# Side-chain changes in a minibinder against a TlpA family disulfide reductase

The target was a TlpA family protein disulfide reductase from Bacteroidales, a member of the thioredoxin superfamily. Its binding site was a largely helical surface, rich in acidic side chains, with some hydrophobic residues and an adjoining loop. The binder was a helical miniprotein of 67 residues.

Target sequence: MKFLIKAITLLALSVASYNVSAQTLPDVKVENAQGKEIRVHSLLTGKPLIISYWSIACKPCIQELNAINDAIEEWREEADFEVIAVSVDDVRMQANAKAKAASLGWDFTCVYDTNQELKRAMNVSLTPQSFIVDADGNIVFSHSGYTPGSEELLFDKILEIAQ

Starting binder sequence: PLFPFFSEEMMKIYYEFEGNFYAFLEYLYQNGYLTEEEYQELYQAWKNDPEYRKEMRRRLAEVRKRQ

Predicted complex (target, then binder):
């Protein structure tokens, strides 16, 4: 009885670990800031990524991306990485989302998931939603929501994988 | 002057907040580790001093290596 319970526990932990194994960044299509269709894997340049989902109506998303923008010059001194802001605004709001990002002066890459293919492939339901992708394209961390200061969770993970 | 350094035990708590310094300060304040004045001084130090932020991240990296 104890042996069978221990064997089941080990199997359950192995299955749980196996079922939670890292997912890779899906290679779907998004638009860049210039309106050109690109494949998401073209964003993999051998650097870790912070991926941050937002919409124009998501005030806490914009607060998070502004906090990242305020910190990014300092963070770049401490690690080598890229930030990808992914708008989930549809085709009717895409131009407004592009104008908003430009007006806020975000010093990072913005892509536009207007058909929401990337959002679905990454199982994103609500924003704010962020992910850390390692240099090999594996999704190694995710975080939902934003409160002031929680952007540091993203950079703490970047520092962990870069060191 | 601010705390010269957080204790090793407090740095382990900060590590559990995954680099969120404001959440860490709120926890310390709510649990009686900080006076209101100390809370405000640490809040301003983080907000205004990039060298303080870098040092606290370095100290978190040290905690991480020991885990």
């Amino acid at each position: 009885m104890k042996f069978l319970i221990k064997a089941i526990t080990l199997l359950a932990l192995s299955v749980a670990s196996y079922n939670v194994s890292a997912q890779t960044l899906p290679d779907v299509k998004v638009e860049n800031a210039q309106g050109k269709e690109i494949r998401v894997h073209s964003l993999l340049t051998g650097k870790p990524l912070i991926i941050s989902y937002w919409s124009i109506a998501c005030k806490p998303c914009i607060q998070e991306l502004n906090a990242i923008n305020d910190a990014i010059e300092e963070w770049r001194e401490e690690a080598d990485f890229e930030v990808i802001a992914v708008s989930v605004d549809d085709v009717r709001m895409q131009a407004n989302a592009k104008a908003k990002a430009a007006s806020l002066g975000w010093d990072f890459t913005c892509v536009y998931d207007t058909n929401q293919e990337l959002k679905r492939a990454m199982n994103v339901s609500l924003t704010p939603q962020s992910f850390i992708v390692d240099a090999d394209g594996n999704i190694v961390f995710s975080h939902s929501g934003y409160t002031p200061g929680s952007e540091e969770l993203l950079f703490d993970k970047i520092l962990e994988i870069a060191q | 002057p601010l705390f010269p350094f957080f204790s090793e035990e407090m740095m382990k708590i900060y590590y559990e907040f995954e680099g969120n310094f404001y959440a860490f300060l709120e926890y310390l304040y709510q649990n009686g580790y900080l006076t209101e004045e100390e809370y405000q001084e640490l809040y301003q130090a983080w907000k205004n001093d990039p060298e303080y932020r870098k040092e606290m991240r370095r100290r978190l990296a040290e905690v991480r290596k020991r885990q």

All structures and binding outcomes described here were predicted by computer, and none was measured.

In the starting model, the binder's fourth helix formed salt bridges from Arg53 to target Glu74, from Lys54 to target Glu77, from Arg57 to target Glu74, Glu78 and Glu152, and from Arg64 to target Asp156. Binder Trp46 rested against target Glu152, and binder Asn20 against target Gly149 and Leu153. Each round applied one or more changes to the baseline, meaning the best binder up to that point.

## 1. W46R

W46R, in the binder's third helix, was predicted to be severely damaging. The tryptophan had lain against target Glu152, whereas the arginine variant could not be placed reliably on the target. Although arginine can pair with glutamate, the broad indole ring may have supplied packing that a flexible, charged side chain could not replace.

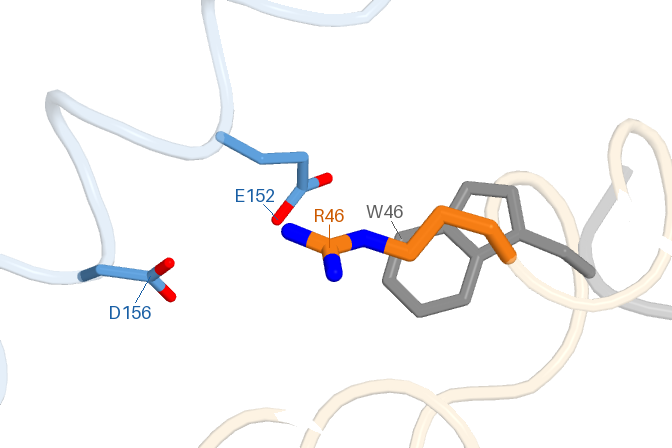
W46R is shown near target Glu152 and Asp156, with the old side chain in gray, the new one in orange and target residues in blue. These views use one predicted model apiece and draw its polar contacts as dashes; the text follows the consensus of the predictions, so the two can differ.

## 2. N20Y

With N20Y, the modelled interface deteriorated sharply. Binder Asn20, in the loop after the first helix, had touched target Gly149 and Leu153, and with tyrosine no dependable binding mode emerged. The larger ring was perhaps hard to accommodate in this sequence, although no particular clash could be identified.

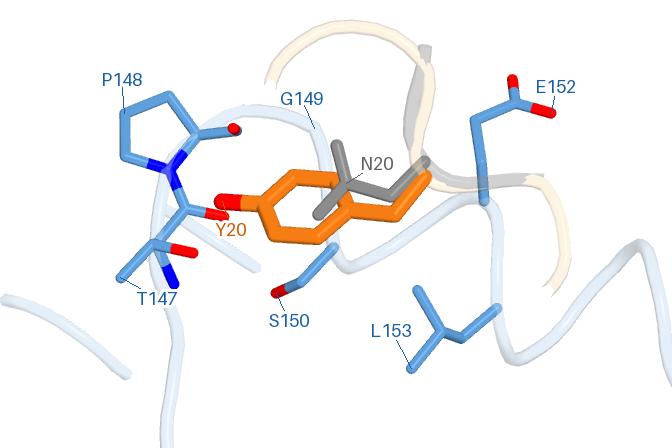
N20Y is overlaid on the baseline pose, beside target Gly149, Leu153 and their neighbours.

## 3. G19K + L60I

The pair G19K + L60I was predicted to be highly damaging. Binder Gly19, in the same loop, had grazed target Glu152 and Asp156, and Leu60 on the binder's fourth helix had just reached that aspartate. The variant's position was uncertain. Losing glycine might have strained the loop, or β-branched isoleucine might have suited the helix less well, but the effects could not be separated.

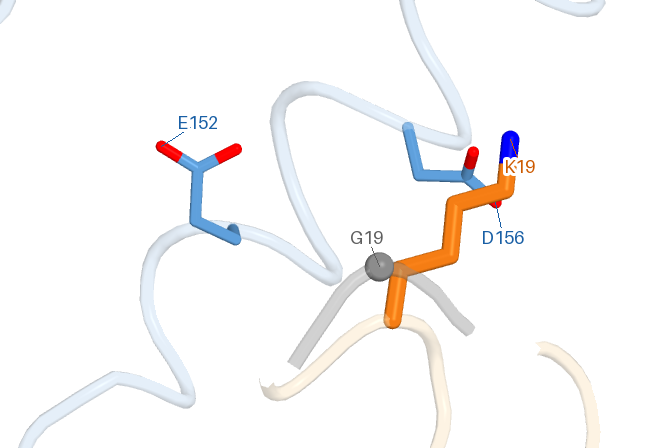
G19K is superimposed on the baseline pose with target Glu152 and Asp156.

## 4. P50N

The modelled interface deteriorated greatly after P50N. Pro50, early in the binder's fourth helix, had made only marginal contact with target Glu74, yet its replacement left no convincing complex. So slight a contact did not explain the loss; the rigid proline may instead have helped set the start of the helix.

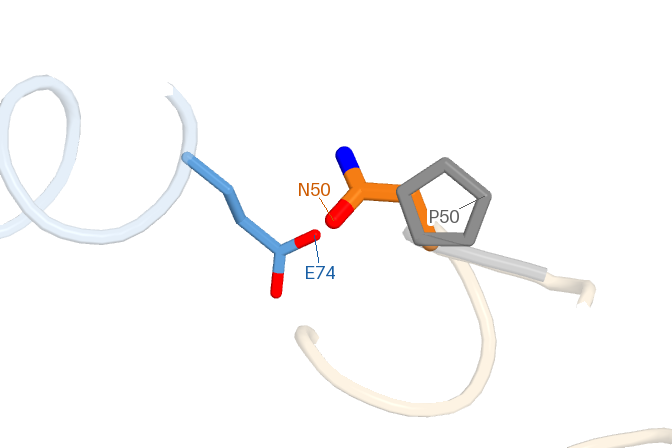
P50N appears near target Glu74, with the variant placed in the baseline pose.

## 5. R64A

R64A was predicted to be strongly damaging. Arg64, near the end of the binder's fourth helix, had formed a salt bridge with target Asp156 and leaned against Glu160. Alanine has neither the charge nor the reach for these interactions, and the lack of a reliable bound structure suggested that arginine had helped secure this end of the helix.

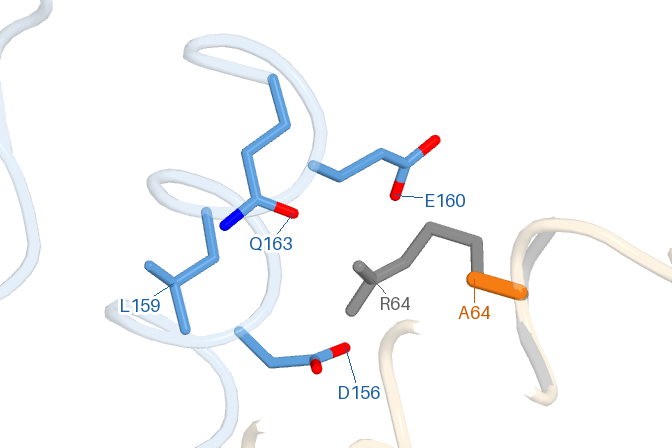
R64A is mapped onto the baseline pose beside target Asp156, Leu159, Glu160 and Gln163.

## 6. Q40E

Q40E, in the binder's third helix, caused the modelled interface to deteriorate markedly. Neither glutamine nor glutamate contacted the target consistently, and binder Tyr22 even gained a contact with target Gly149. The contacts therefore offered no explanation, though extra negative charge may have been unfavorable against an acidic site.

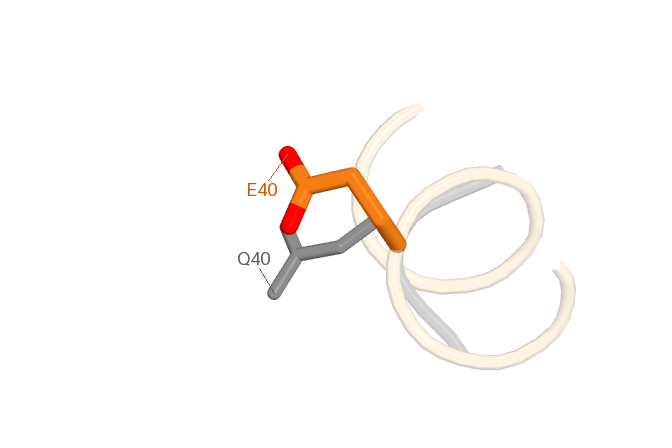
Q40E is shown with no target residue near enough to be drawn.

## 7. G19N + K54N

Together, G19N + K54N were predicted to be very damaging. Binder Lys54 had paired with target Glu77 and lain alongside Glu78, while binder Gly19 had only brushed the target. The variant had no trustworthy placement. Loss of the salt bridge was a plausible cause, but so was loss of the flexible glycine, which had also been replaced in round 3. The starting design remained the baseline.

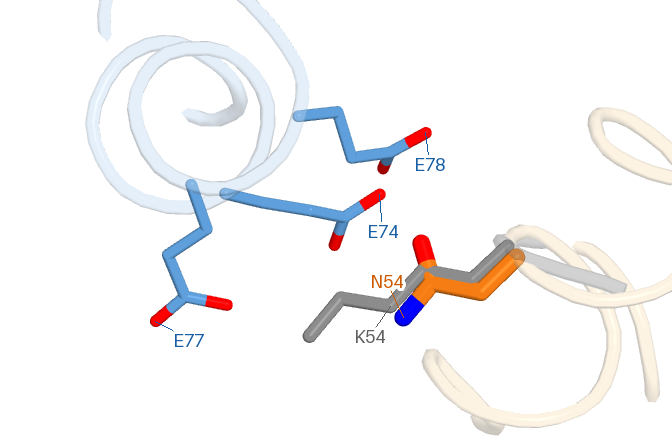
K54N is overlaid on the baseline pose with target Glu74, Glu77 and Glu78.

## 8. E18Q

E18Q was predicted to be advantageous, and the variant became the baseline. Before and after the change, this binder loop residue only skimmed target Phe141, Glu152, Leu153 and Asp156. Elsewhere, binder Tyr22 settled against target Gly149, and binder Lys54 lost its contact with target Glu78 while keeping its salt bridge.

Glutamine preserves the approximate shape of glutamate without its charge, so the likeliest explanation was reduced repulsion from target Glu152 and Asp156. The Tyr22 contact was a less persuasive cause, since it had also appeared with the damaging Q40E.

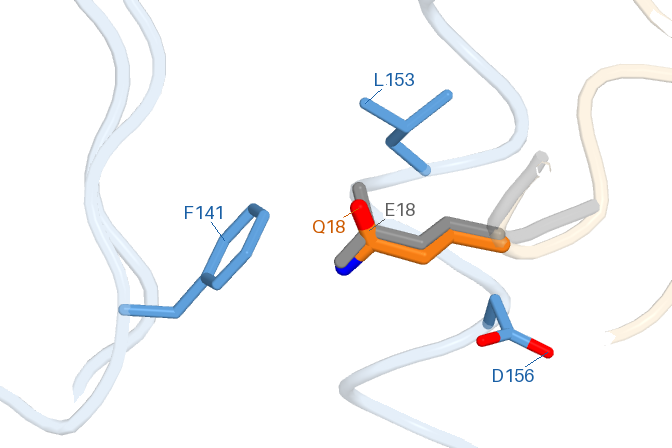
E18Q is shown beside target Phe141, Leu153 and Asp156.

## 9. L60R + R64Q

Under L60R + R64Q, the modelled interface deteriorated substantially. The salt bridge to target Asp156 passed to the new binder Arg60, one helical turn earlier, while binder Gln64 kept only a faint contact with target Glu160. The binder shifted, its Lys54 regaining contact with target Glu78 and its Asn20 losing contact with target Leu153. A bridge to the same aspartate from another position was apparently not equivalent, although neither change was tested alone.

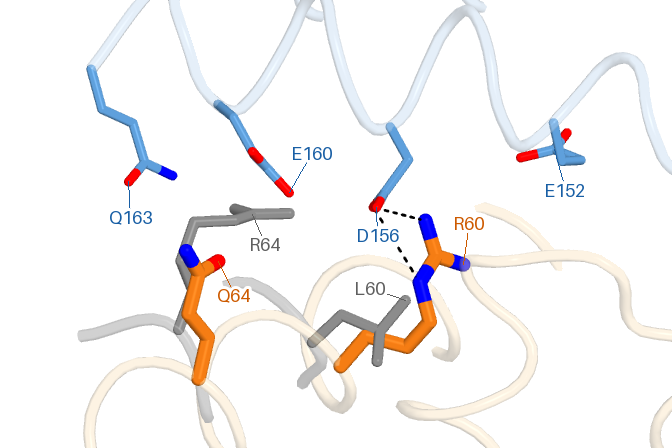
L60R + R64Q are shown with target Glu152, Asp156, Glu160 and Gln163.

## 10. P4E

P4E was predicted to be tolerated, performing about as well as the baseline, and was not carried forward. Neither residue, in the binder's amino-terminal loop, made a persistent contact with the target. The contrast with Q40E indicated that added negative charge was not costly everywhere.

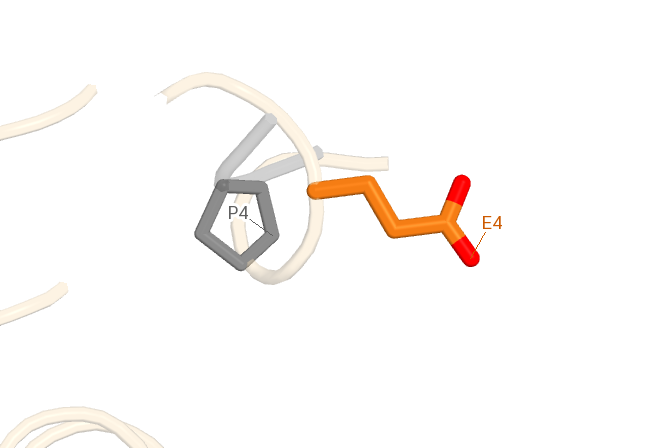
P4E is shown alone, as no target residue lay close enough to include.

## 11. W46I

W46I was predicted to be heavily damaging. Isoleucine lost the contact that binder Trp46 had made with target Glu152 and established no stable alternative. Since both a charged and a smaller hydrophobic replacement had fared badly, the position appeared to depend on the size and flat surface of the indole.

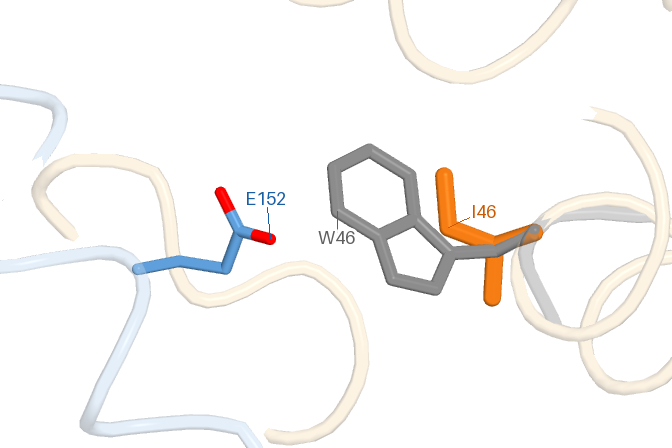
W46I is shown with target Glu152.

## 12. R53H

The modelled interface deteriorated severely with R53H. Binder Arg53 had formed a salt bridge with target Glu74, and the histidine variant found no well-defined orientation. Histidine is shorter and mostly uncharged at neutral pH, so it probably could not sustain the pairing.

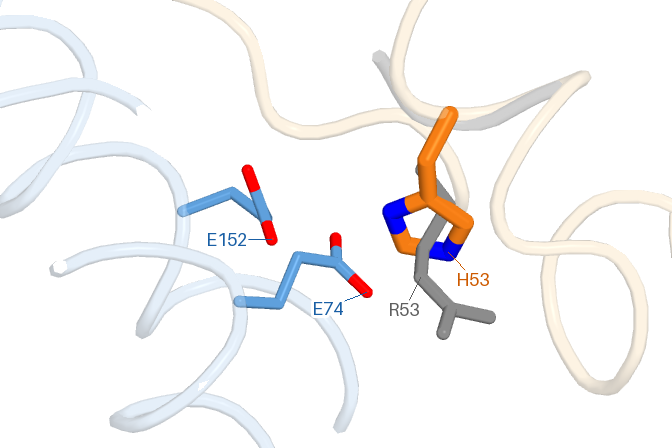
R53H is superimposed on the baseline pose near target Glu74 and Glu152.

## 13. P50N + R53L

P50N + R53L was likewise predicted to be highly damaging. Binder Pro50 had lightly touched target Glu74, and binder Arg53 had paired with its carboxylate, which leucine cannot do. No credible complex was obtained. Because P50N alone had been very damaging in the starting design, this round did not establish the separate cost of leucine.

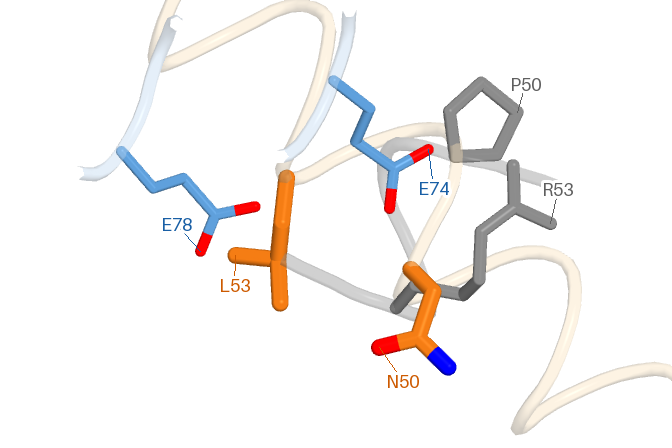
P50N + R53L are placed in the baseline pose beside target Glu74 and Glu78.

## 14. R57W

R57W made the modelled interface deteriorate steeply. Binder Arg57 had occupied the centre of the site, bridging to target Glu74, Glu78 and Glu152 while resting on Phe155 and Leu159. With tryptophan, the binding geometry became uncertain. An indole could in principle meet the hydrophobic residues, but it offers no charge to balance the clustered carboxylates and may have fitted poorly among them.

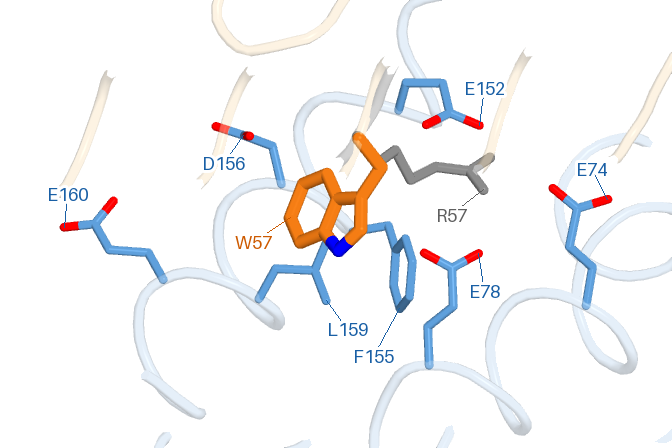
R57W is overlaid on the baseline pose among target residues including Glu74, Glu78, Glu152, Phe155 and Leu159.

## 15. F17M + R57E

The combination F17M + R57E was predicted to be severely damaging. Phe17, in the binder's first helix, had scarcely touched target Leu153, whereas binder Arg57 had engaged the target's glutamate cluster. The variant could not be positioned with confidence. Reversing the charge at position 57 would be expected to turn attraction into repulsion, although a contribution from methionine could not be excluded.

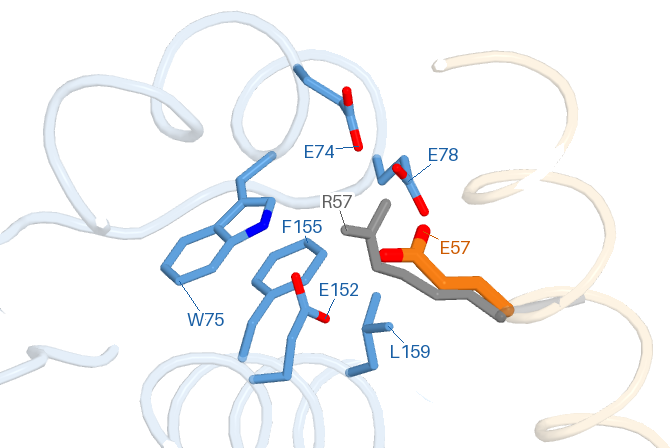
R57E is mapped onto the baseline pose with target Glu74, Trp75, Glu78, Glu152, Phe155 and Leu159.

## 16. Y14F + N20Y

With Y14F + N20Y, the modelled interface improved, and both changes joined E18Q in the baseline. Position 14, in the binder's first helix, had no consistent target contact with either ring. Binder Tyr20 retained the contacts of asparagine with target Gly149 and Leu153 and extended them to Pro148 and Ser150. It also formed hydrogen bonds to target Thr147 and the backbone of Pro148. A broad ring with a polar tip seemed well matched to this stretch of small target residues.

N20Y had been very damaging in round 2, so its effect evidently depended on the surrounding sequence. Binder Gln18, Phe14 or both may have allowed the loop to present the tyrosine productively.

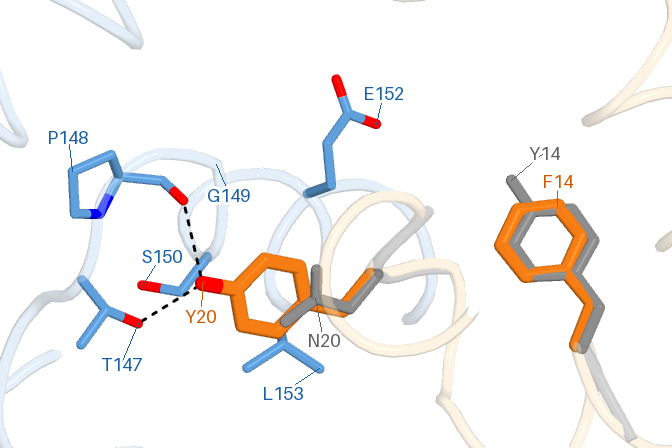
Y14F + N20Y are shown with target Thr147, Pro148, Gly149, Ser150 and Leu153, the previous binder being laid onto the new pose.

## 17. Q18R + Y27M

Q18R + Y27M was predicted to be strongly damaging. Binder Gln18 had by now come to rest against target Leu153, while Tyr27, in the binder's second helix, had no lasting target contact. The variant yielded no reliable bound arrangement. Arginine may have been too bulky despite the nearby acids, or losing the aromatic ring may have disturbed the binder's fold; the round did not distinguish these possibilities.

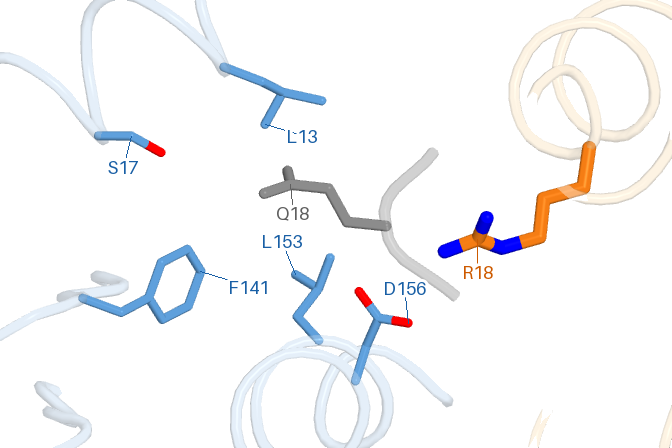
Q18R is superimposed on the baseline pose near target residues including Phe141, Leu153 and Asp156.

## 18. R53W

After R53W, the modelled interface deteriorated greatly. The change removed the arginine that paired with target Glu74, and the binder's placement became doubtful. Histidine and tryptophan had now each failed as single replacements despite their different sizes, which pointed to a need for a long, positively charged side chain.

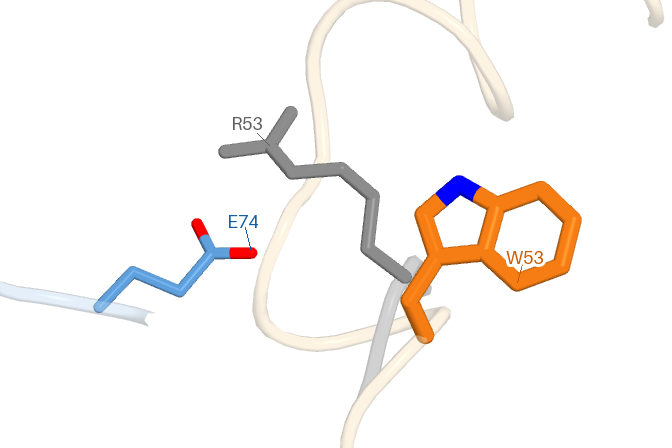
R53W is placed in the baseline pose next to target Glu74.

## 19. Y20N

The reversion Y20N was predicted to be damaging, and the baseline kept its tyrosine. Binder Asn20 still met target Gly149 and Leu153, but the hydrogen bonds to target Thr147 and Pro148 disappeared, as did the packing against Pro148 and Ser150. Because binder Phe14 was retained, this round isolated a benefit of Tyr20 in this background, while leaving the role of Y14F unresolved.

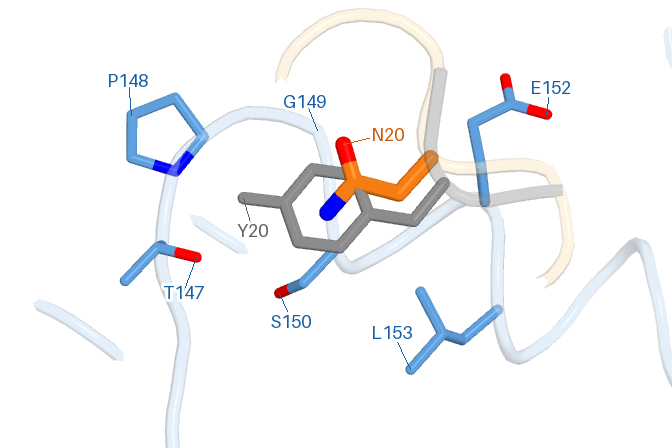
Y20N is shown beside target Thr147, Pro148, Gly149, Ser150 and Leu153.

## The resulting design and the preferences of the site

The best design carried Y14F + E18Q + N20Y. Its interface was modelled with confidence and was predicted to be far better than that of the starting binder.

Final binder sequence: PLFPFFSEEMMKIFYEFQGYFYAFLEYLYQNGYLTEEEYQELYQAWKNDPEYRKEMRRRLAEVRKRQ

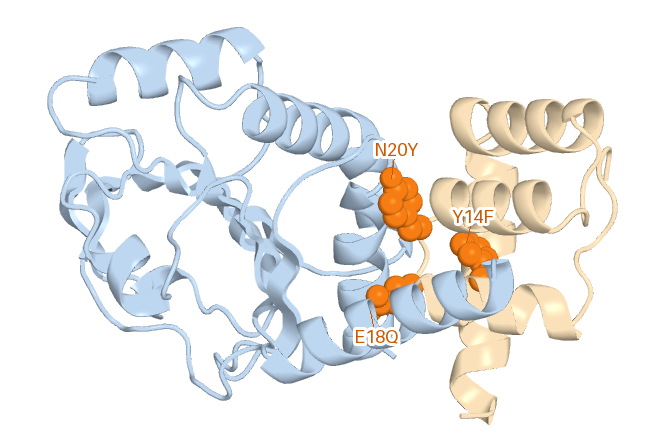
The final complex is shown with the target in pale blue, the binder in pale orange and the side chains that differ from the start as orange spheres.

The predictions favored a binder that met the acidic site with long, positively charged side chains along one helix. Binder Arg57 lay at the centre, pairing with target Glu74, Glu78 and Glu152 and covering Phe155 and Leu159. Around it, binder Arg53, Lys54 and Arg64 engaged target Glu74, Glu77 and Asp156, respectively, although Lys54 was never changed alone.

Beside this charged face, the models favored aromatic residues: tryptophan at binder position 46 against target Glu152, and tyrosine at binder position 20 for packing and hydrogen bonding along target Thr147 to Ser150. That tyrosine was advantageous in a binder that also carried Gln18 and Phe14, but not in the starting sequence. Neutral glutamine was preferred to glutamate at binder position 18, beside target Leu153, and binder Tyr22 added a contact with target Gly149 whose importance was untested.

The predictions argued against replacing the interface arginines, moving the Arg64 salt bridge to position 60, substituting Trp46 or introducing glutamate at binder position 40. They also supported keeping binder Pro50 and, less certainly, Gly19, which made little contact but may have shaped the backbone that presented the interacting side chains.